# Substitutions in a minibinder against a YciI family protein

The target was a YciI family protein from an unclassified Nocardioides.

Target sequence: MSRYMVLIPGDEAAWAETDQAEKERVYQAHTDFAKLLADRGHTFVTGAELAPSREGRVVSGDLDAVTVTDGPYAESAEQLSGFYVIDTEDVDDLCRCVGRLTGTGGRIEVRECRGGGM

Starting binder sequence: NGKYSERHVFWAMIIAKFLLFNPDLAEKYRRKLERILRELKEIAEGMEEDFDEEEFEELKRELDEAMREIAEENERRR

Modelled complex:
């Protein structure tokens, strides 16, 4: 059993402009994903929505001279809207399940959490 | 304000669903999460007319507490 992060991209400004039918499709895709994971033996550990990128803090510098600036995200950077942490014995099948979320053309990164575990 | 509140409710419902789909979930948590999910759906359906922010915050606290307790039980069983 290994632990993976599933990093959900999202444009927070676009969500406010999304019509209700599309919001329902997104909710259903995540619901279907959750059911697929359970049916195929992938274990949900935790997850959360992330605040809009404009509410984030970008930190640089060193301890004596920290610089903190607000989001938004840079034009060229993908922004995260949320994440899941999943335990699995078959990461290739986990990635196949993630296909339920990427069906609208997005890309989702799945990356192993290595070390002592959470 | 109201735009991001709707998104918070959607994510809370999704997290509740993830927890409920766990086949090893203890019955006490199942009943609690089913109530939370039902109440979250009611909030989502009424958000344009009568969003009760205090009720959502309380449900979110209960959801986060349940998630923490479930994680702690899983750790003790390993």
């Amino acid at each position: 059993m290994s632990r993976y992060m599933v990093l959900i991209p999202g444009d927070e400004a676009a969500w406010a402009e999304t019509d209700q039918a599309e919001k329902e499709r997104v909710y259903q895709a995540h619901t279907d994903f959750a059911k697929l994971l359970a049916d195929r033996g992938h274990t949900f550990v935790t997850g959360a929505e992330l605040a809009p990128s404009r509410e984030g803090r970008v930190v640089s510098g060193d301890l004596d001279a920290v610089t903190v600036t607000d989001g938004p995200y840079a034009e060229s950077a993908e922004q995260l809207s949320g994440f899941y942490v999943i335990d699995t014995e078959d990461v290739d099948d986990l990635c196949r399940c993630v296909g339920r979320l990427t069906g609208t053309g997005g890309r989702i990164e799945v990356r192993e959490c290595r070390g002592g575990g959470m | 304000n109201g735009k991001y509140s709707e998104r918070h409710v959607f994510w809370a419902m999704i997290i509740a669903k993830f927890l409920l789909f766990n086949p090893d979930l203890a019955e006490k948590y199942r009943r609690k999460l089913e109530r939370i999910l039902r109440e979250l759906k009611e909030i989502a359906e009424g958000m344009e007319e009568d969003f009760d922010e205090e009720e959502f915050e309380e449900l979110k606290r209960e959801l986060d507490e349940a998630m923490r307790e479930i994680a702690e039980e899983n750790e003790r069983r390993r």

All structures and binding effects here are model predictions, and experiments might show something different.

## Step 1: K3F/R7N/I14E/F18W

Predicted binding after K3F/R7N/I14E/F18W was much weaker. The variant had no reliable placement on the target. In the parent sequence, R7 formed a salt bridge with target E49, I14 lay against target Y27, H30 and Y84, and F18 filled a hydrophobic patch of target F33, A34, L37, F44 and Y84. A charge at 14 or extra bulk at 18 could each have disrupted this packing.

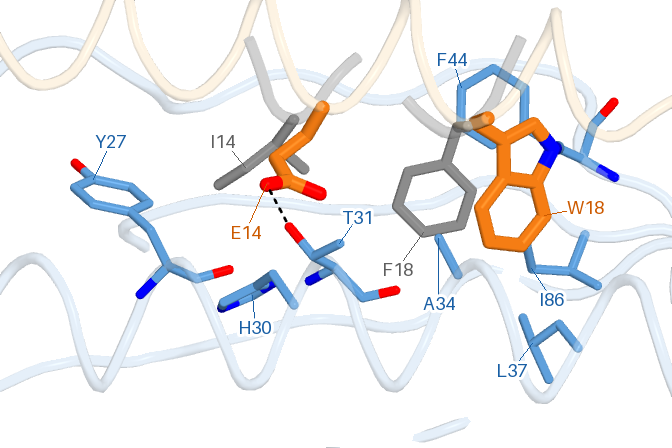
F18W and I14E near target Y27, H30 and F44, with old side chains gray, new ones orange and target residues blue. Here and below, any dashes link polar atoms that lie close in one sampled model; the description keeps to bonds found in a majority of the models.

## Step 2: R7L/F10Y/E75L

Carrying R7L/F10Y/E75L, the binder was expected to attach less firmly. L7 still touched target W15 and E49 but could not form the salt bridge. The ring at binder position 10 moved from target W15 to Y27, while position 75 stayed off the interface. An oily side chain beside the E49 carboxylate may have been the cost.

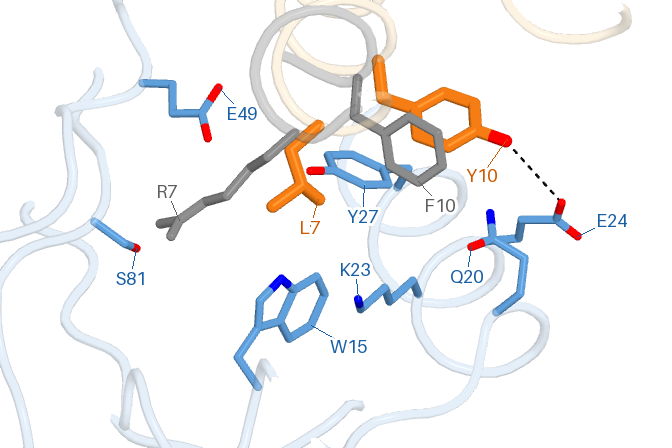
R7L and F10Y with target W15, Y27 and E49.

## Step 3: E6Q/L37K/R78Y

Due to E6Q/L37K/R78Y, the modelled interaction was undermined. Neutralizing binder E6 exchanged a salt bridge with target K23 for a hydrogen bond to target Q20, and binder F10 lost target W15. Neither K37 nor Y78 of the binder held a lasting contact. New contacts from binder W11 to target H30 and binder K17 to target T31 apparently did not compensate.

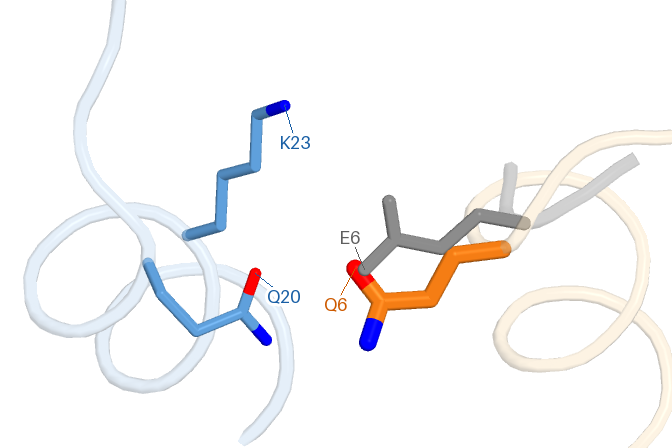
E6Q with target Q20 and K23.

## Step 4: K17A/F18Y/R78I

Binding after K17A/F18Y/R78I was computed to be far weaker. Shortening binder K17 removed most of its contact with target T31, and position 78 remained free. Y18 hydrogen-bonded to target Y84 and the H30 backbone but lost target L37. Burying a hydroxyl costs it its water partners, so such bonds need not be a net gain.

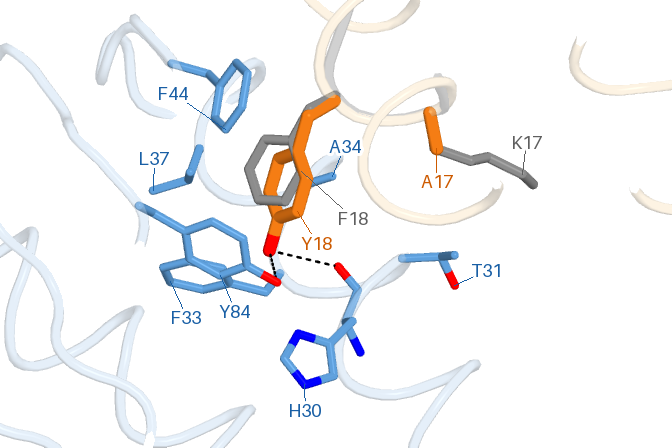
F18Y and K17A with target H30, T31, L37 and Y84.

## Step 5: Y4M/E6L/F18K

With Y4M/E6L/F18K, the binder was predicted to attach much less firmly. No dependable complex emerged. Binder Y4 had made no lasting contact, but E6L removed the partner of target K23, and F18K put a charge where the hydrophobic patch had held a phenyl ring. That charge was a plausible cause.

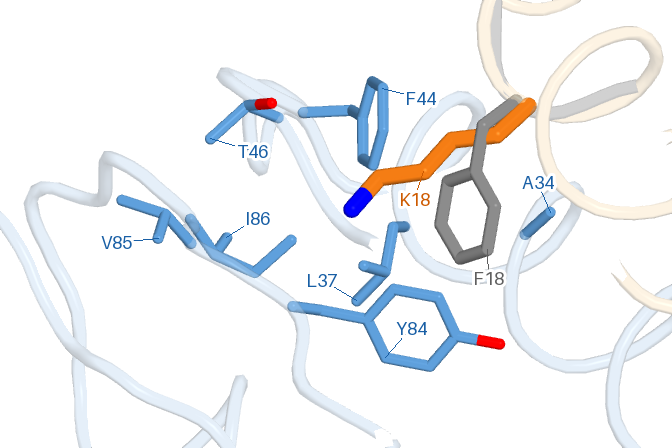
F18K near target L37, F44 and Y84, with the variant laid onto the earlier design's pose.

## Step 6: H8S/F10Y/E49I

H8S/F10Y/E49I reinforced the predicted interaction. Binder H8 had only grazed target E49, whereas the small S8 hydrogen-bonded to it. Y10 left target W15 to lie against Y27, and its hydroxyl could now bond to Q20. The binder's own position 49 made no lasting contact. F10Y had also appeared in step 2, so its value probably depended on its companions. All three substitutions entered the parent sequence.

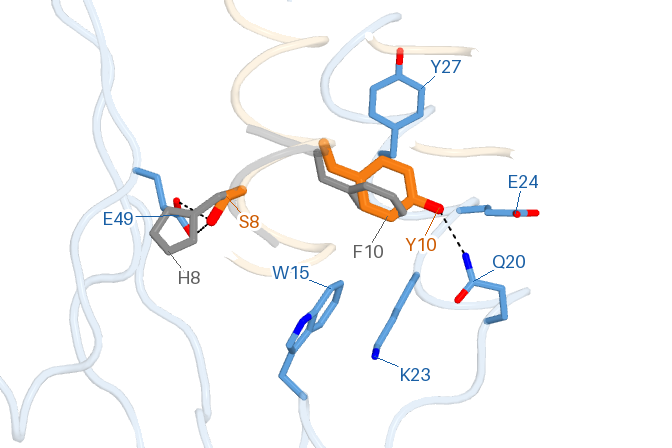
F10Y and H8S with target Q20, Y27 and E49.

## Step 7: K17R/F18Y/F21L/E75R

Modelled binding after K17R/F18Y/F21L/E75R was much weaker. The binder's position became uncertain. Three substitutions altered one stretch of its first helix, where K17 had met target T31, F18 the hydrophobic patch, and F21 target A34 and K35. Binder E75 had only brushed target R3 and M118. Tyrosine at 18 was again a suspect, though not tested alone.

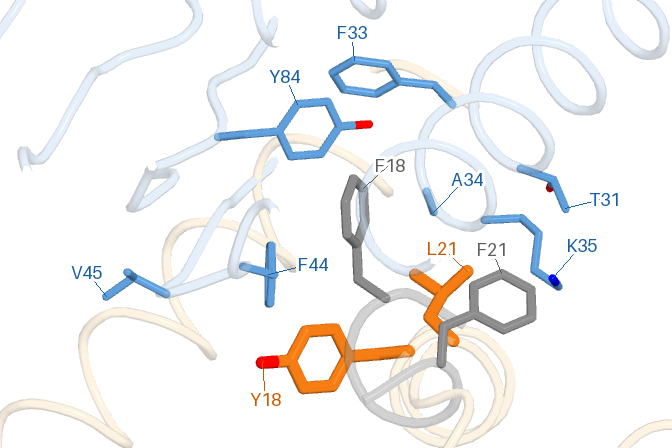
F18Y and F21L near target A34, K35 and F44, with the variant laid onto the earlier design's pose.

## Step 8: S8V/I14V/M67R

Carrying S8V/I14V/M67R, the binder was expected to hold far less firmly. It found no convincing orientation. Valine lacked the hydroxyl that S8 had offered target E49, and at 14 it offered less reach toward target Y27, H30 and Y84. M67R added charge to a side chain that had rested on target F44. Any of these could have mattered.

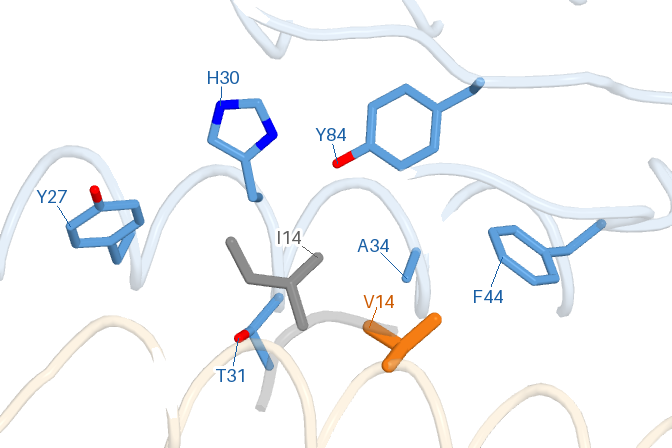
I14V with target Y27, H30 and Y84.

## Step 9: R7Y/K17R/L19I/M67I

Due to R7Y/K17R/L19I/M67I, the computed interaction was severely undermined. Y7 gained hydrogen bonds to target S81 but gave up W15, the E49 salt bridge and a bond to the L50 backbone. R17 kept target T31. Binder I19 only skimmed target F44 and I67 lost it, suggesting that these beta-branched side chains could not reach as leucine and methionine had.

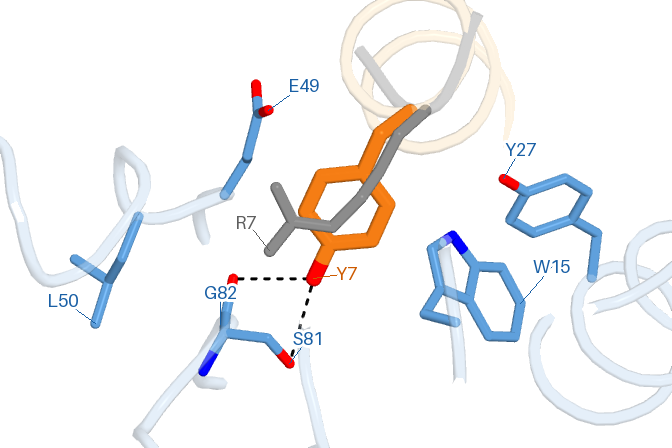
R7Y with target W15, E49, L50 and S81.

## Step 10: E6L/Y10D/W11I/R78K

Predicted binding after E6L/Y10D/W11I/R78K was far weaker. No trustworthy arrangement remained. Binder W11 had spread across target A48, E49, G82 and Y84, a surface isoleucine could hardly cover, and Y10D removed the ring against target Y27. Binder E6 had bonded to target Q20 and K23, and R78 to target D87. Losing both aromatic residues probably mattered most.

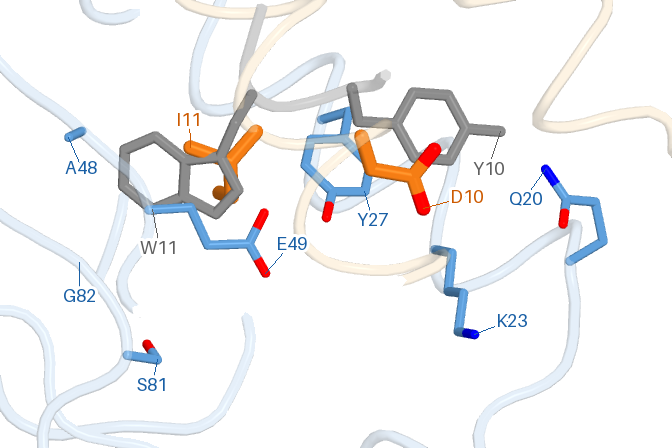
W11I and Y10D with target Y27, A48, E49 and G82.

## Step 11: E6I/F18Y/F21L

With E6I/F18Y/F21L, the binder was modelled as attaching much less firmly. I6 lost the polar bonds to target Q20 and K23. Y18 lost target F33 and this time formed no hydrogen bond, while L21 kept target A34 but exchanged K35 for A38. With or without bonding partners, tyrosine seemed poorly suited to position 18.

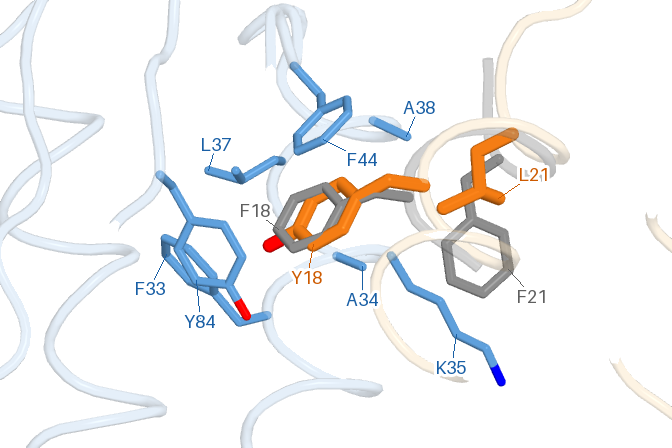
F18Y and F21L with target F33, A34, K35 and A38.

## Step 12: Y10W/I15V/F21Y

Y10W/I15V/F21Y left the predicted interaction essentially undisturbed. W10 kept target Y27 without bonding to Q20, V15 kept target F44 but not G47, and Y21 met target A34 and K35 as phenylalanine had. Binder W11 gained target I8, while E6 lost its salt bridge and I14 lost target Y27. These conservative exchanges appeared tolerable, but the parent sequence was retained.

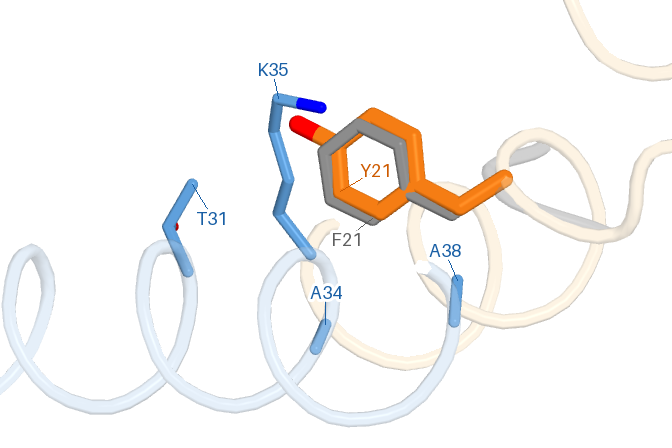
F21Y with target T31, A34, K35 and A38.

## Step 13: F18M/N22Q/N74R

Binding after F18M/N22Q/N74R was computed to be stronger. Flexible, nonpolar M18 reached the same patch as F18. Binder N22 had made no lasting contact, but the longer Q22 hydrogen-bonded to the backbone of target H42 and F44 and lay against T43 and F44. R74 came lightly against target F44.

Elsewhere, binder I15 gained target Y84, and binder E75 paired with target R3, although it also neared the like-charged D87. The Q22 bonds offered the clearest explanation, without being isolated. All three substitutions were carried forward.

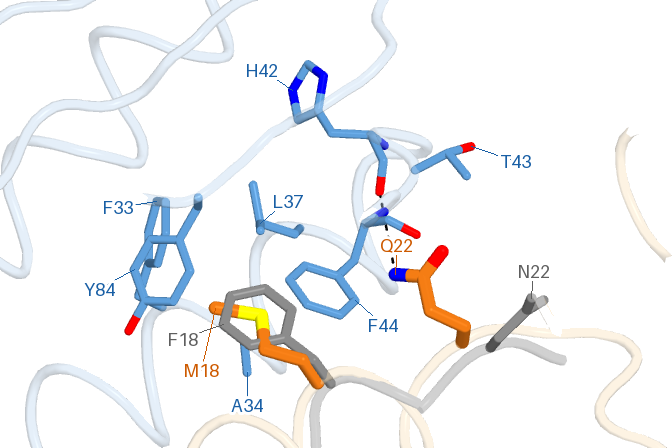
F18M and N22Q with target L37, H42, T43, F44 and Y84.

## Step 14: R7K/A26E/E73D

Carrying R7K/A26E/E73D, the binder was expected to attach about as firmly as before. K7 lost arginine's bonds to target E49 and the L50 backbone, keeping only glancing contacts. Binder positions 26 and 73 stayed off the interface, and E75 no longer sat close to target D87. The E49 salt bridge thus appeared dispensable. The parent sequence stayed unchanged.

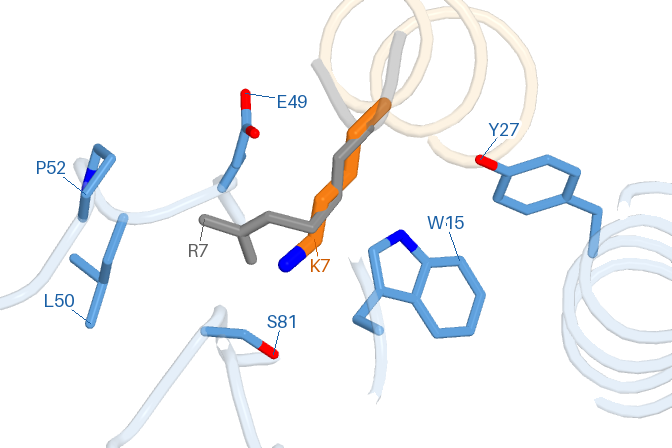
R7K with target W15, E49, L50 and S81.

## Step 15: F21H/L37F/E75R

Due to F21H/L37F/E75R, the modelled interaction was badly undermined. The smaller, more polar H21 kept target A34 and K35 but lost T31, and binder F37 made no lasting contact. Reversing the charge at 75 removed the salt bridge to target R3. Binder E6, I15 and K17 also lost interactions, so the damage seemed widely spread.

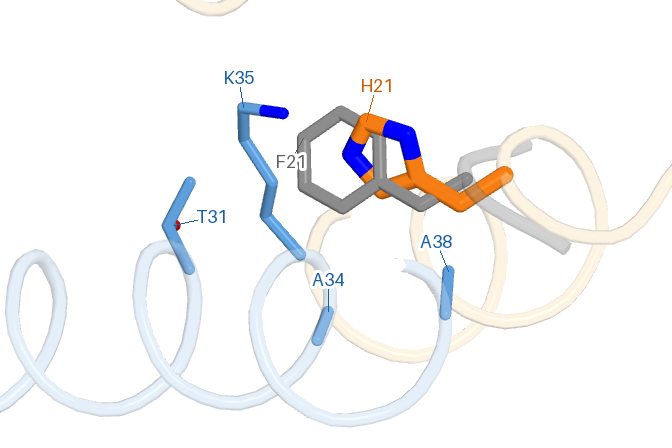
F21H with target T31, A34 and K35.

## Step 16: R7H/K17T/M18Y/R78Y

Predicted binding after R7H/K17T/M18Y/R78Y was weaker. H7 replaced the salt bridge to target E49 with a hydrogen bond, T17 bonded to target Y27 instead of T31, and Y78 stayed free. Y18 bonded to target H30 and Y84 but lost L37, while binder I14 lost target Y84. New polar bonds again seemed a poor trade for nonpolar packing.

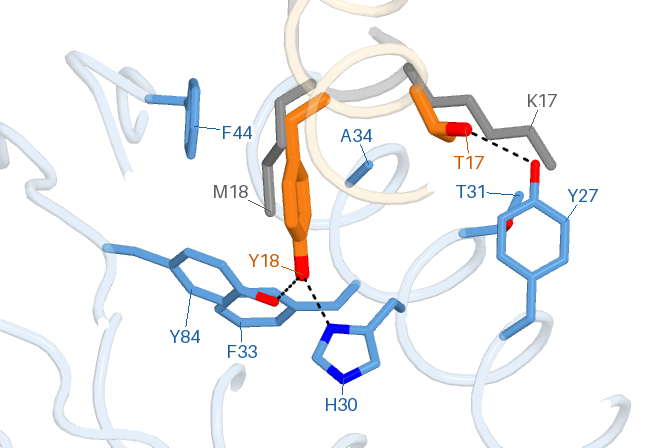
M18Y and K17T with target Y27, H30, T31 and Y84.

## Step 17: F21L/Q22G/M67H

With F21L/Q22G/M67H, the binder was computed to hold less firmly. L21 lost target T31, and G22 lost all of glutamine's contacts with target H42, T43 and F44. H67 kept target F44 and T46 and added a hydrogen bond to T46. The result supported a role for Q22, though F21L could have contributed.

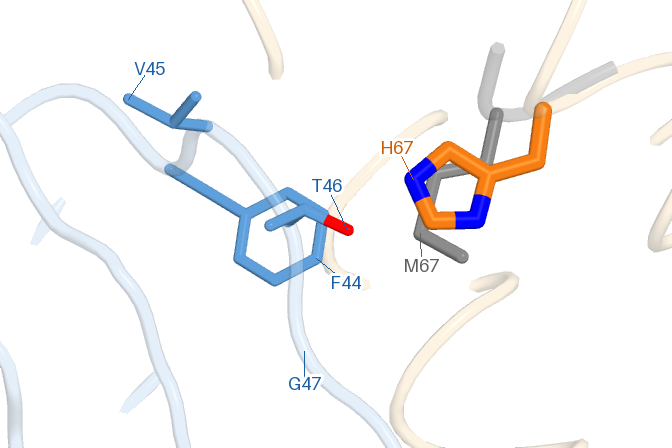
M67H with target F44, V45, T46 and G47.

## Step 18: S8L/K17R/F21I

S8L/K17R/F21I greatly undermined the predicted interaction. L8 bonded to target E49 through the backbone, having no hydroxyl, and R17 touched target T31 without lysine's hydrogen bond. I21 exchanged target T31 and K35 for A38. As with leucine, an aliphatic side chain at 21 seemed to cover the target helix less well than a phenyl ring.

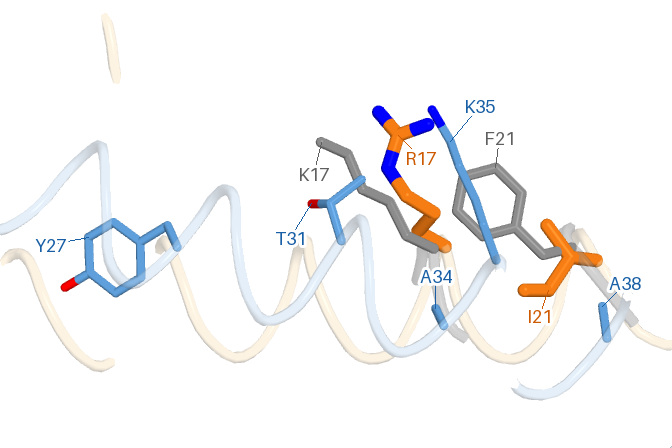
F21I and K17R with target T31, A34, K35 and A38.

## Step 19: N1S/R7K/M18A/E45A

Modelled binding after N1S/R7K/M18A/E45A was stronger. K7 rested on target W15 in place of arginine's bonds to E49 and L50. A18 retained only F44 of the target's hydrophobic patch, and binder positions 1 and 45 made no lasting contact. Binder E6 gained a hydrogen bond to target Y27 but lost its salt bridge, I14 lost target Y84, and K17 lost its bond to target T31.

The contacts did not explain the gain. R7K had been part of a neutral set in step 14, and filling the patch from position 18 was apparently unnecessary. All four substitutions were kept.

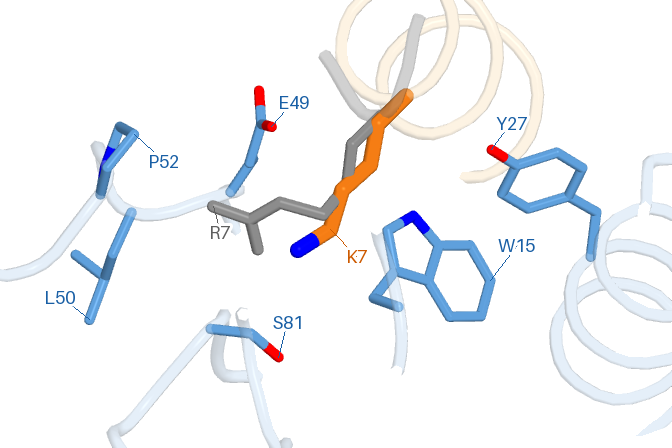
R7K with target W15, Y27, E49 and S81.

## The resulting design

Step 19 gave the best design overall, with a confidently modelled interface and far stronger predicted binding than the start. It carried N1S/R7K/H8S/F10Y/F18A/N22Q/E45A/E49I/N74R.

Final binder sequence: SGKYSEKSVYWAMIIAKALLFQPDLAEKYRRKLERILRELKEIAAGMEIDFDEEEFEELKRELDEAMREIAEERERRR

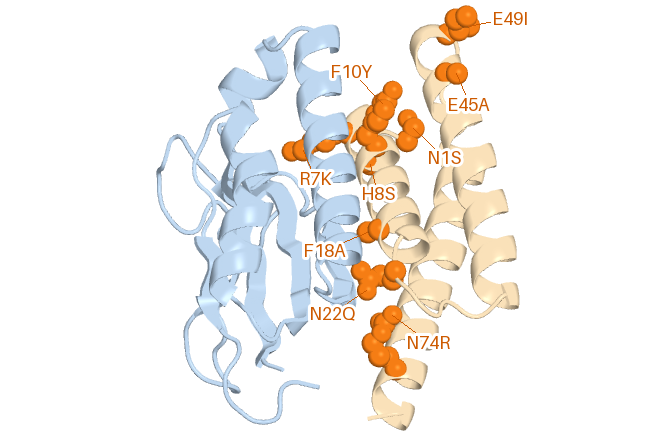
The final complex, with the target pale blue, the binder pale orange and side chains that differ from the start as orange spheres.

## What the target wanted from a binder

Substitutions always came in groups, so these preferences are inferences. The binder's first helix carried most of the interface. The predictions favored W11 across target A48, E49, G82 and Y84, an aromatic residue at 10 and isoleucine at 14 against target Y27, and phenylalanine or tyrosine at 21 against target A34 and K35. They also favored nonpolar side chains at 15, 18, 19 and 67 around target F44, with methionine or even alanine serving at 18.

Around this core, the predictions favored binder E6 near target Q20, lysine or arginine at 7, S8 bonding to target E49, K17 beside target T31, Q22 reaching the backbone of target H42 and F44, and E75 opposite target R3.

They disfavored tyrosine, tryptophan or lysine at 18, acidic residues at 10 or 14, aliphatic residues at 6, 8 or 21, and smaller replacements for W11 or I14. Extra hydrogen bonds did not reliably improve predicted binding, particularly where nonpolar packing was lost along with them.